Engineer: The target is the bacterial circadian clock protein KaiB: MYELYLFIAGDSPKSRQALANIQRLTEHHLAGRYTLTVVDIQQHPERAQEEGLIGVPMLLKKSPGLVRRLVGDLSDQERVLKALGLA

The starting binder is a nanobody: EVQLVESGGGLVQPGGSLTLSCAASGSIFSLLHMAWYRQAPGKKRELVAGIGPDGSTFYMDSVKGRFTISRDNAKNSVYLQMNSLRAEDTAVYYCAALDPWAPEQALYWGQGTLVTVSS

Predicted starting complex, target first:
Amino acid sequence: MYELYLFIAGDSPKSRQALANIQRLTEHHLAGRYTLTVVDIQQHPERAQEEGLIGVPMLLKKSPGLVRRLVGDLSDQERVLKALGLA
Amino acid sequence: EVQLVESGGGLVQPGGSLTLSCAASGSIFSLLHMAWYRQAPGKKRELVAGIGPDGSTFYMDSVKGRFTISRDNAKNSVYLQMNSLRAEDTAVYYCAALDPWAPEQALYWGQGTLVTVSS
């Protein structure tokens, strides 16, 4: 079971694109095997250090395996798949 | 390994301006995601602003419109221009970096530089 978080800072074109990209990718490769939680860090700035936030949008894979962080709109599917251990 | 050194902190009056700098070691600076955090006395460290390798930026609402983050890859440096400073901006400011290719992807941190906004 993949535990995934998408951190955003309010509503932005980059954040909307990142959400669409990760939703499409997880539906195709991880159907039924993931959770995805969207967190707006503007409301919870104290969580940024705890989760190692360096940019927004940011995908965080908390499990399985090594923690992975990807900043940006997640348009590079091969890079996202590699970070998730699926490529 | 990345080492980060902040500078430029000091005492400034409300409404004033200050520029912070963060110098990074190593040849991979252009690949790093960079951010500024700050920690006020008795509070948790909080994100302020960030800049990616592609130059894209983001700002937390508390500083948007007042602070500008920038990077100069030739100098291995990131900057935070702080304008219209308020007492609540008083904090130790930390530079942070992420190497997106590192196996463990922990943040690198500087030692911090103190900014005091006081009349």

With each chain numbered sequentially, how does it sit?

Analyst: Its H33, A35, F58, L98 and L107 gather around KaiB's I54, a hydrophobic loop residue. From the binder's framework, Y37 hydrogen-bonds to the backbone of target A48 and L53, and D61 to Q42. In CDR2, D54 and S56 engage target K14, while CDR3 meets the strand carrying R68 and R69. All structures and binding effects here are computed estimates, which experiments would have to confirm.

Engineer: What happens with A35->W/Q105->E? A35 rests against target I54, and Q105 against R68 and R69, with a backbone hydrogen bond to R69.

Analyst: The predicted effect is strongly negative, and no reliable binding pose emerges. Tryptophan may be too large for the space beside I54, though the glutamate could also contribute.

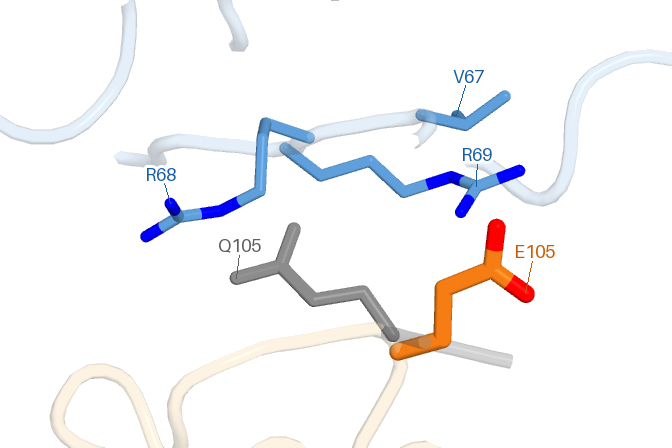
Q105->E near target V67, R68 and R69, with the old side chain gray, the new one orange and target residues blue. Only one of the repeated predictions is pictured each time, with dashes for its possible hydrogen bonds; a bond that most other predictions lack is treated as absent in the text.

Engineer: And F58->E/Q105->K? F58 covers target I54, G55 and V56, while Q105 lies along R68 and R69.

Analyst: This mutant is far inferior by the score and cannot be placed with confidence. Plausibly, glutamate suits the nonpolar patch poorly and lysine is repelled by the arginines, but the two effects aren't separated.

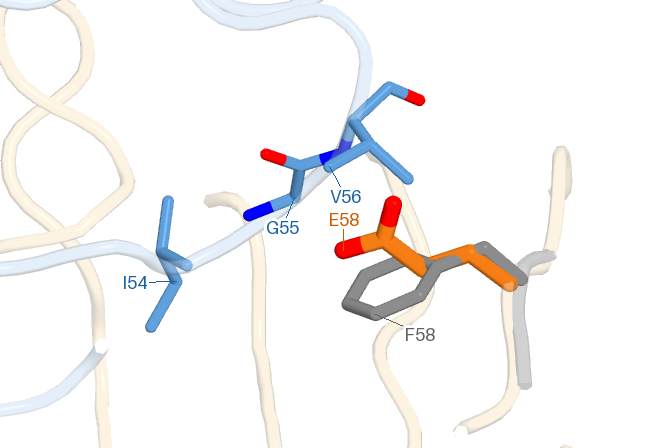
F58->E laid onto the earlier design's pose, beside target I54, G55 and V56.

Engineer: What about F58->N alone, over that same patch?

Analyst: It is expected to hurt badly, and again the pose is uncertain. Even a neutral replacement is costly, which suggests that this loop needs a broad hydrophobic surface against it.

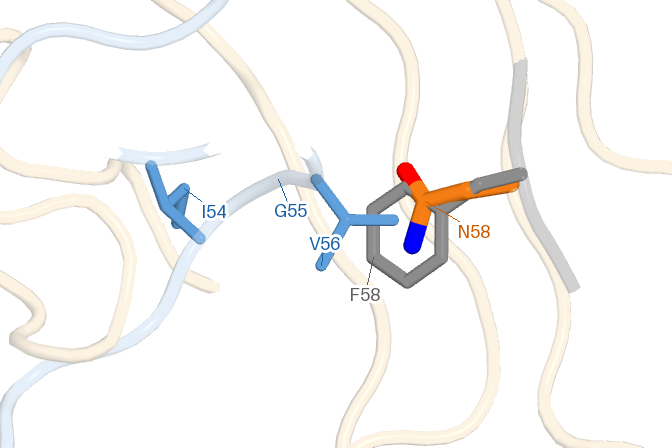
F58->N superimposed on the earlier design's pose, with target I54, G55 and V56.

Engineer: Take H33->F/S56->R. H33 touches target I54 and V71, and S56 hydrogen-bonds to K14.

Analyst: The modelled interface deteriorates. F33 keeps both neighbours, but R56 puts a positive charge beside K14, and the binder's D54 loses its salt bridge to that lysine. Repulsion is a likely cause, without clearing F33.

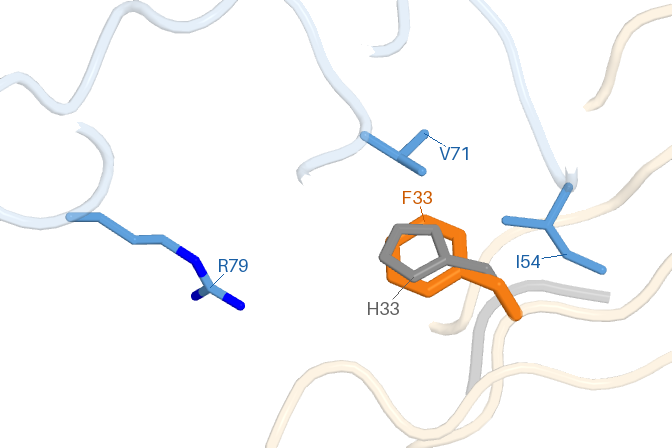
H33->F with target I54, V71 and R79.

Engineer: How does S56->K/Y59->W fare? S56 bonds to target K14, and the backbone of Y59 to Q42.

Analyst: It is expected to reduce affinity sharply. There is no dependable pose to inspect. Lysine might repel K14, although the bulkier ring at position 59 may also matter.

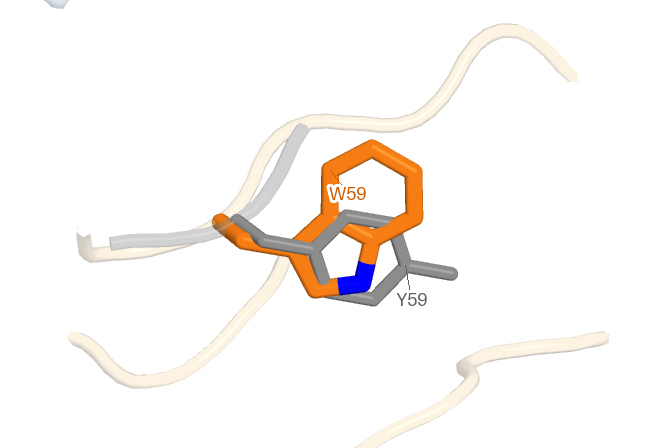
Y59->W laid onto the earlier design's pose, with no target residue near enough to draw.

Engineer: Suppose we take S56->I/F58->Y, changing the partners of target K14 and of the stretch from I54 to V56?

Analyst: That is inferior by the score. I56 leans on K14 without a hydrogen bond. Y58 keeps the ring's contacts and bonds to the I54 backbone, while binder R45 loses touch with target Q49. The added bond apparently doesn't repay the losses, but neither change is isolated.

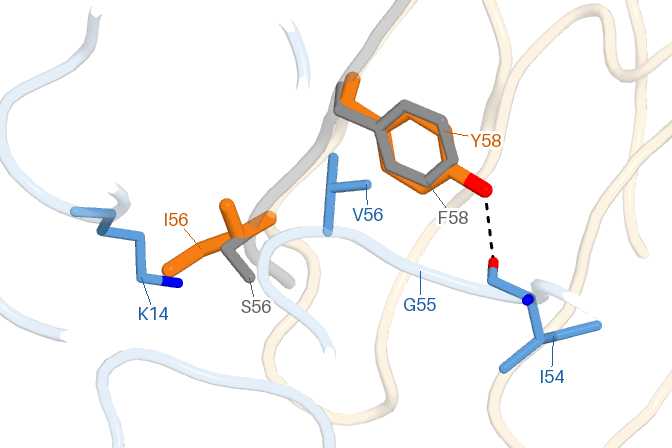
F58->Y and S56->I beside target K14, I54, G55 and V56.

Engineer: G50 in CDR2 only grazes target I54. What does G50->W do?

Analyst: The modelled interface deteriorates severely. Tryptophan reaches target I41 and L53 through V56, but binder F58 loses I54 and G55, and Y59 loses its bond to Q42. The large ring seems to gain its contacts by displacing more useful ones.

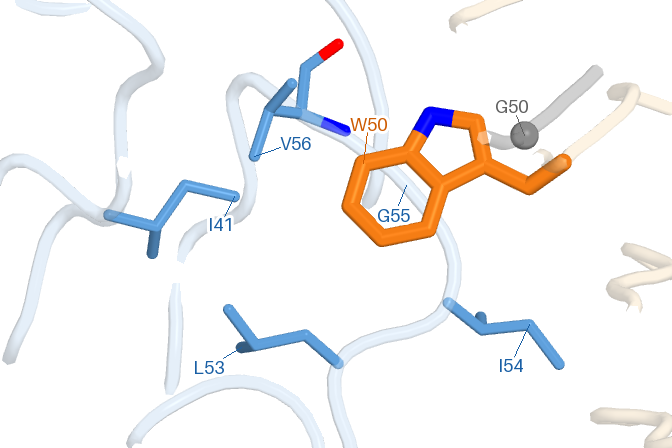
G50->W among target I41, L53, I54, G55 and V56.

Engineer: L107 in CDR3 lies against target G52 and I54. What about L107->P?

Analyst: The predicted effect is positive, and this mutant replaces the start as the current lead. P107 touches only I54. Binder Y37 gains packing against L53, while H33 loses I54 and R45 loses Q49. Those contacts don't clearly explain the gain; a more compact side chain may let CDR3 settle better.

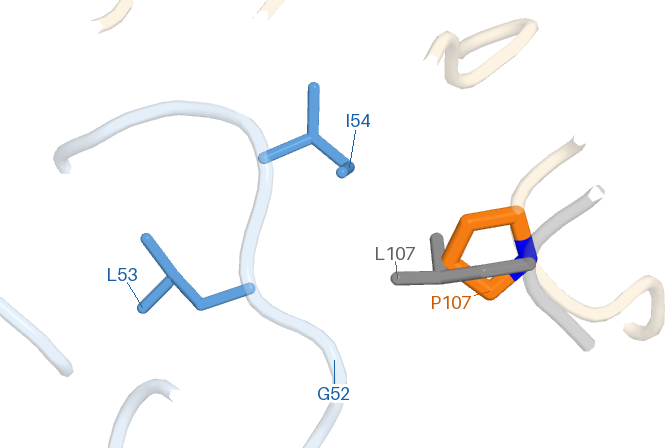
L107->P next to target G52, L53 and I54.

Engineer: On that lead, consider F58->M/E104->K. F58 now contacts target A9 as well as I54 through V56, and E104 brushes L66.

Analyst: The pair is expected to hurt considerably. M58 retains only G55 and V56, and K104 finds no stable partner, though binder H33, L98 and Q105 gain contacts. Losing the aromatic ring is a plausible cause, consistent with F58->N, but the charge reversal may add to it.

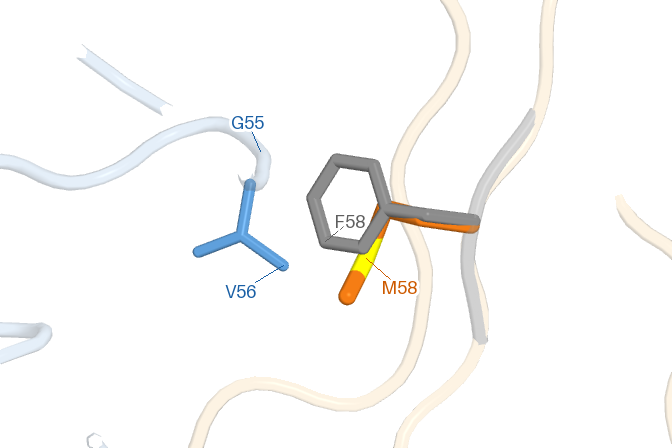
F58->M with target G55 and V56, the old binder laid onto the new pose.

Engineer: And A96->V, where the alanine hardly reaches target I54?

Analyst: By the score, it is inferior to the current lead. Valine does pack against I54, so the contacts alone don't account for this. Its branched side chain may crowd the base of CDR3.

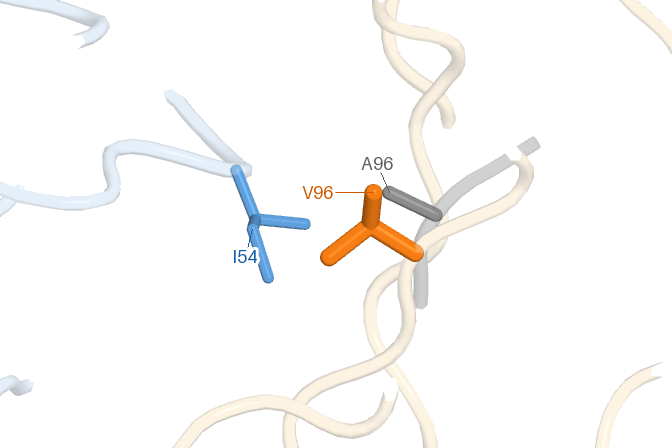
A96->V beside target I54.

Engineer: What of P100->E/A106->P? The P100 backbone hydrogen-bonds to target R79, and A106 has no consistent contact.

Analyst: Together they are expected to enhance affinity, and both join the current lead. E100 keeps the backbone bond, and P106 skims R69. Binder L98 gains R69 and P103 gains L70 and A83, while Y37 loses its L53 packing. An acid near R79 or a stiffer loop could each be responsible.

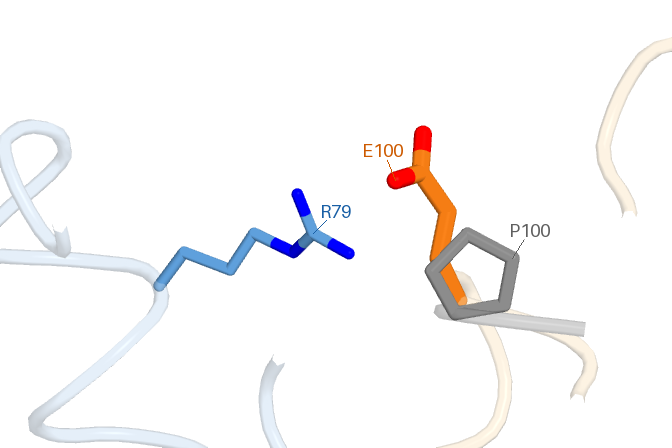
P100->E beside target R79.

Engineer: In CDR1, H33 now rests on target V71, and M34 is only marginally near I54. How does H33->I/M34->D compare?

Analyst: It is far inferior by the score. I33 touches I54 and V71, D34 stays peripheral, and binder S56 and E100 gain a hydrogen bond to K14 and a salt bridge to R79, respectively. Position 34 usually faces a nanobody's core, so a buried charge may be the trouble, as may losing histidine.

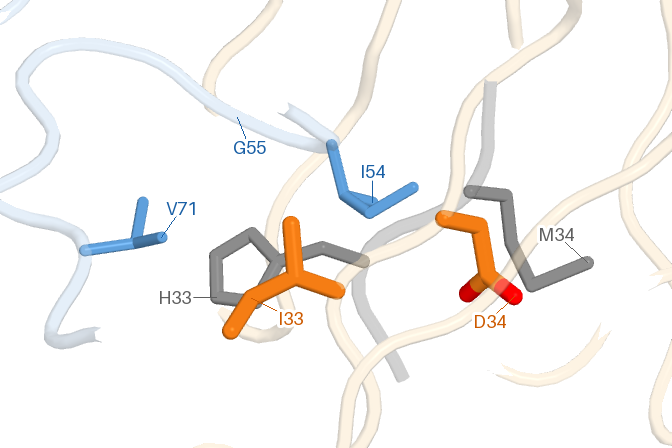
H33->I and M34->D with target I54, G55 and V71.

Engineer: Consider P103->E/P107->V. P103 contacts target R68, L70 and A83 and pairs backbone to backbone with R69; P107 now meets G52 and I54.

Analyst: The modelled interface improves, making this the current lead. E103 bonds through its backbone to R68, and V107 sits against I54. Binder E100 trades its backbone bond to R79 for a salt bridge and bonds to the V71 backbone, while D61 gains a bond to Q42. Binder L98 and E104 lose their packing against R69 and R68. Removing the prolines may let CDR3 position E100 better, though neither change earns the credit alone.

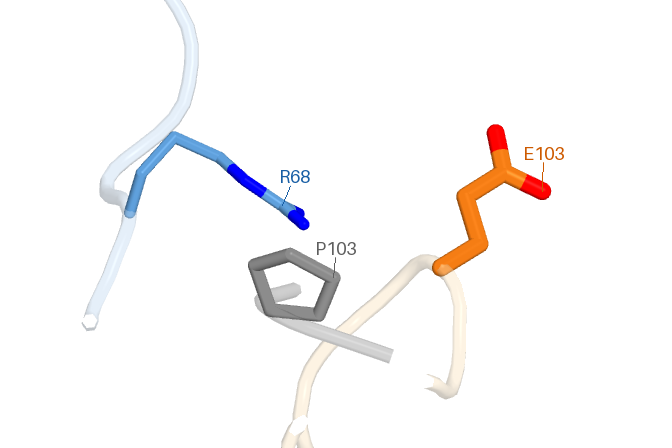
P103->E near target R68, the old binder laid onto the new pose.

Engineer: W101 lies against target R79. What follows from W101->D?

Analyst: The predicted effect is about neutral, so the current lead keeps W101. Aspartate forms a salt bridge with R79, apparently worth roughly as much as an aromatic ring against the arginine.

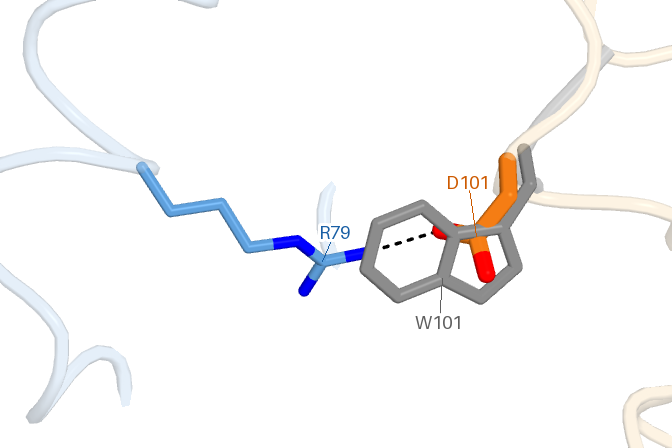
W101->D next to target R79.

Engineer: What about H33->A alone, at the contact with target V71?

Analyst: It is expected to reduce affinity greatly. Alanine scarcely reaches I54 or V71, probably leaving a gap that histidine fills. Here the loss can be assigned to position 33 itself.

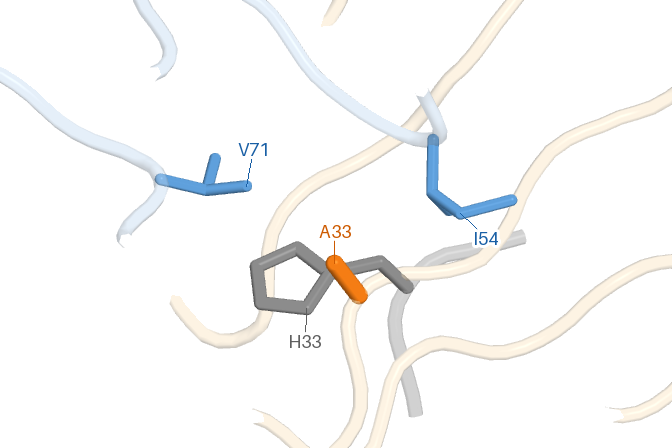
H33->A with target I54 and V71.

Engineer: And M34->V/E100->P? M34 grazes target I54, while E100 touches L70, bonds to the V71 backbone and pairs with R79.

Analyst: The predicted effect is negative. V34 remains marginal, and P100 only brushes R79. Losing glutamate's polar interactions is the likeliest explanation, although valine might also disturb the binder's core.

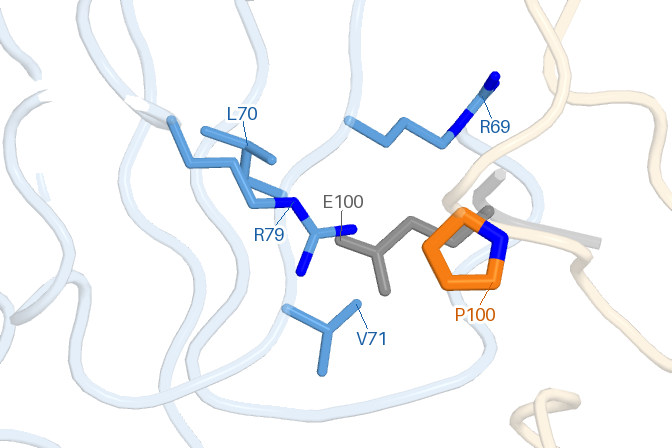
E100->P among target R69, L70, V71 and R79.

Engineer: Q105 lies along target R68 and R69 and hydrogen-bonds to the R69 backbone. How does Q105->L do?

Analyst: This change is expected to hurt. Leucine keeps only the packing against R69. Binder E100 also loses its bond to V71, though V107 gains G52. Glutamine's amide probably fastens CDR3 to the strand in a way that a hydrocarbon cannot.

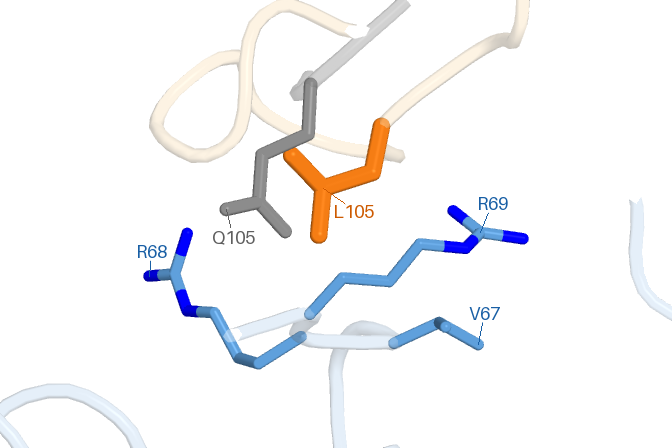
Q105->L near target V67, R68 and R69.

Engineer: What does H33->Y/A35->V give, with H33 on target V71 and A35 on I54?

Analyst: The modelled interface deteriorates markedly. Y33 touches V71 and bonds to its backbone, and V35 still meets I54, but binder F58 loses I54. Extra bulk from either change may push that target residue away from the phenyl ring.

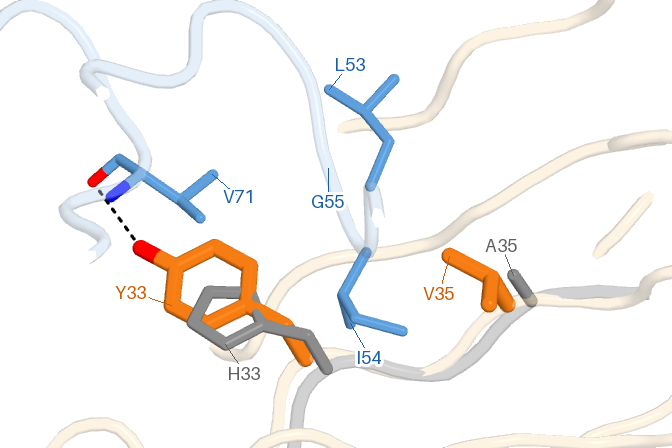
H33->Y and A35->V with target L53, I54, G55 and V71.

Engineer: A97 makes only glancing contact with target I54. What about A97->I?

Analyst: The mutant is inferior by the score. Isoleucine's contact is just as faint, so the interface offers no explanation; the larger side chain may fit poorly within the nanobody.

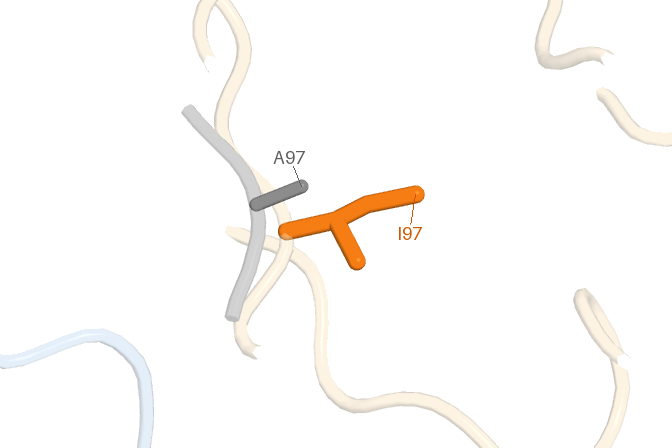
A97->I, with no target residue close enough to be shown.

Engineer: Which design comes out best overall?

Analyst: The current lead, carrying P100->E/P103->E/A106->P/L107->V, is far superior to the start by the score, and its interface is predicted with confidence. Its sequence is: EVQLVESGGGLVQPGGSLTLSCAASGSIFSLLHMAWYRQAPGKKRELVAGIGPDGSTFYMDSVKGRFTISRDNAKNSVYLQMNSLRAEDTAVYYCAALDEWAEEQPVYWGQGTLVTVSS

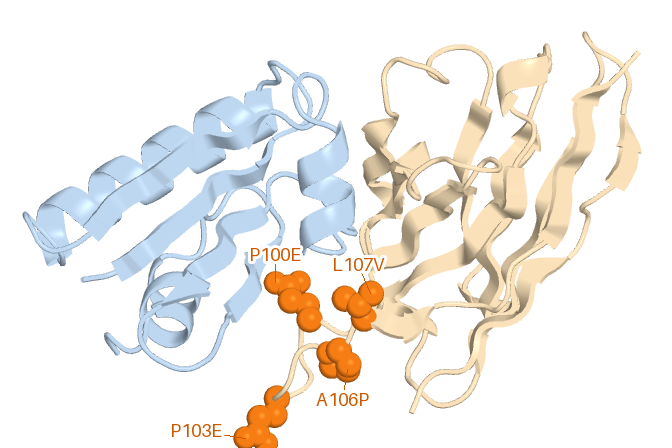
The whole final complex, with KaiB pale blue, the binder pale orange and side chains that differ from the start as orange spheres.

Engineer: So what does KaiB want from a binder?

Analyst: The predictions favor a close hydrophobic fit around target I54, supplied by binder A35, F58, L98 and a compact residue at 107. Phenylalanine at 58 and histidine at 33, against target V71, have the strongest support from single changes. Around that centre they favor polar partners: E100 for target R79 and the V71 backbone, Q105 for the R69 backbone, and D54 with S56 for K14. Position 101 can meet R79 with either tryptophan or aspartate. Binder Y37, Y59 and D61 add hydrogen bonds, though their individual worth is untested.

They disfavor added bulk at binder positions 50, 96 and 97. Judging from paired changes, it is probably also best to avoid larger residues at 35, an acid at 34, and positive charges facing the target's K14, R68 or R69. Around I54, an extra contact is a poor guide to predicted affinity, since several mutants gain one and still fall behind.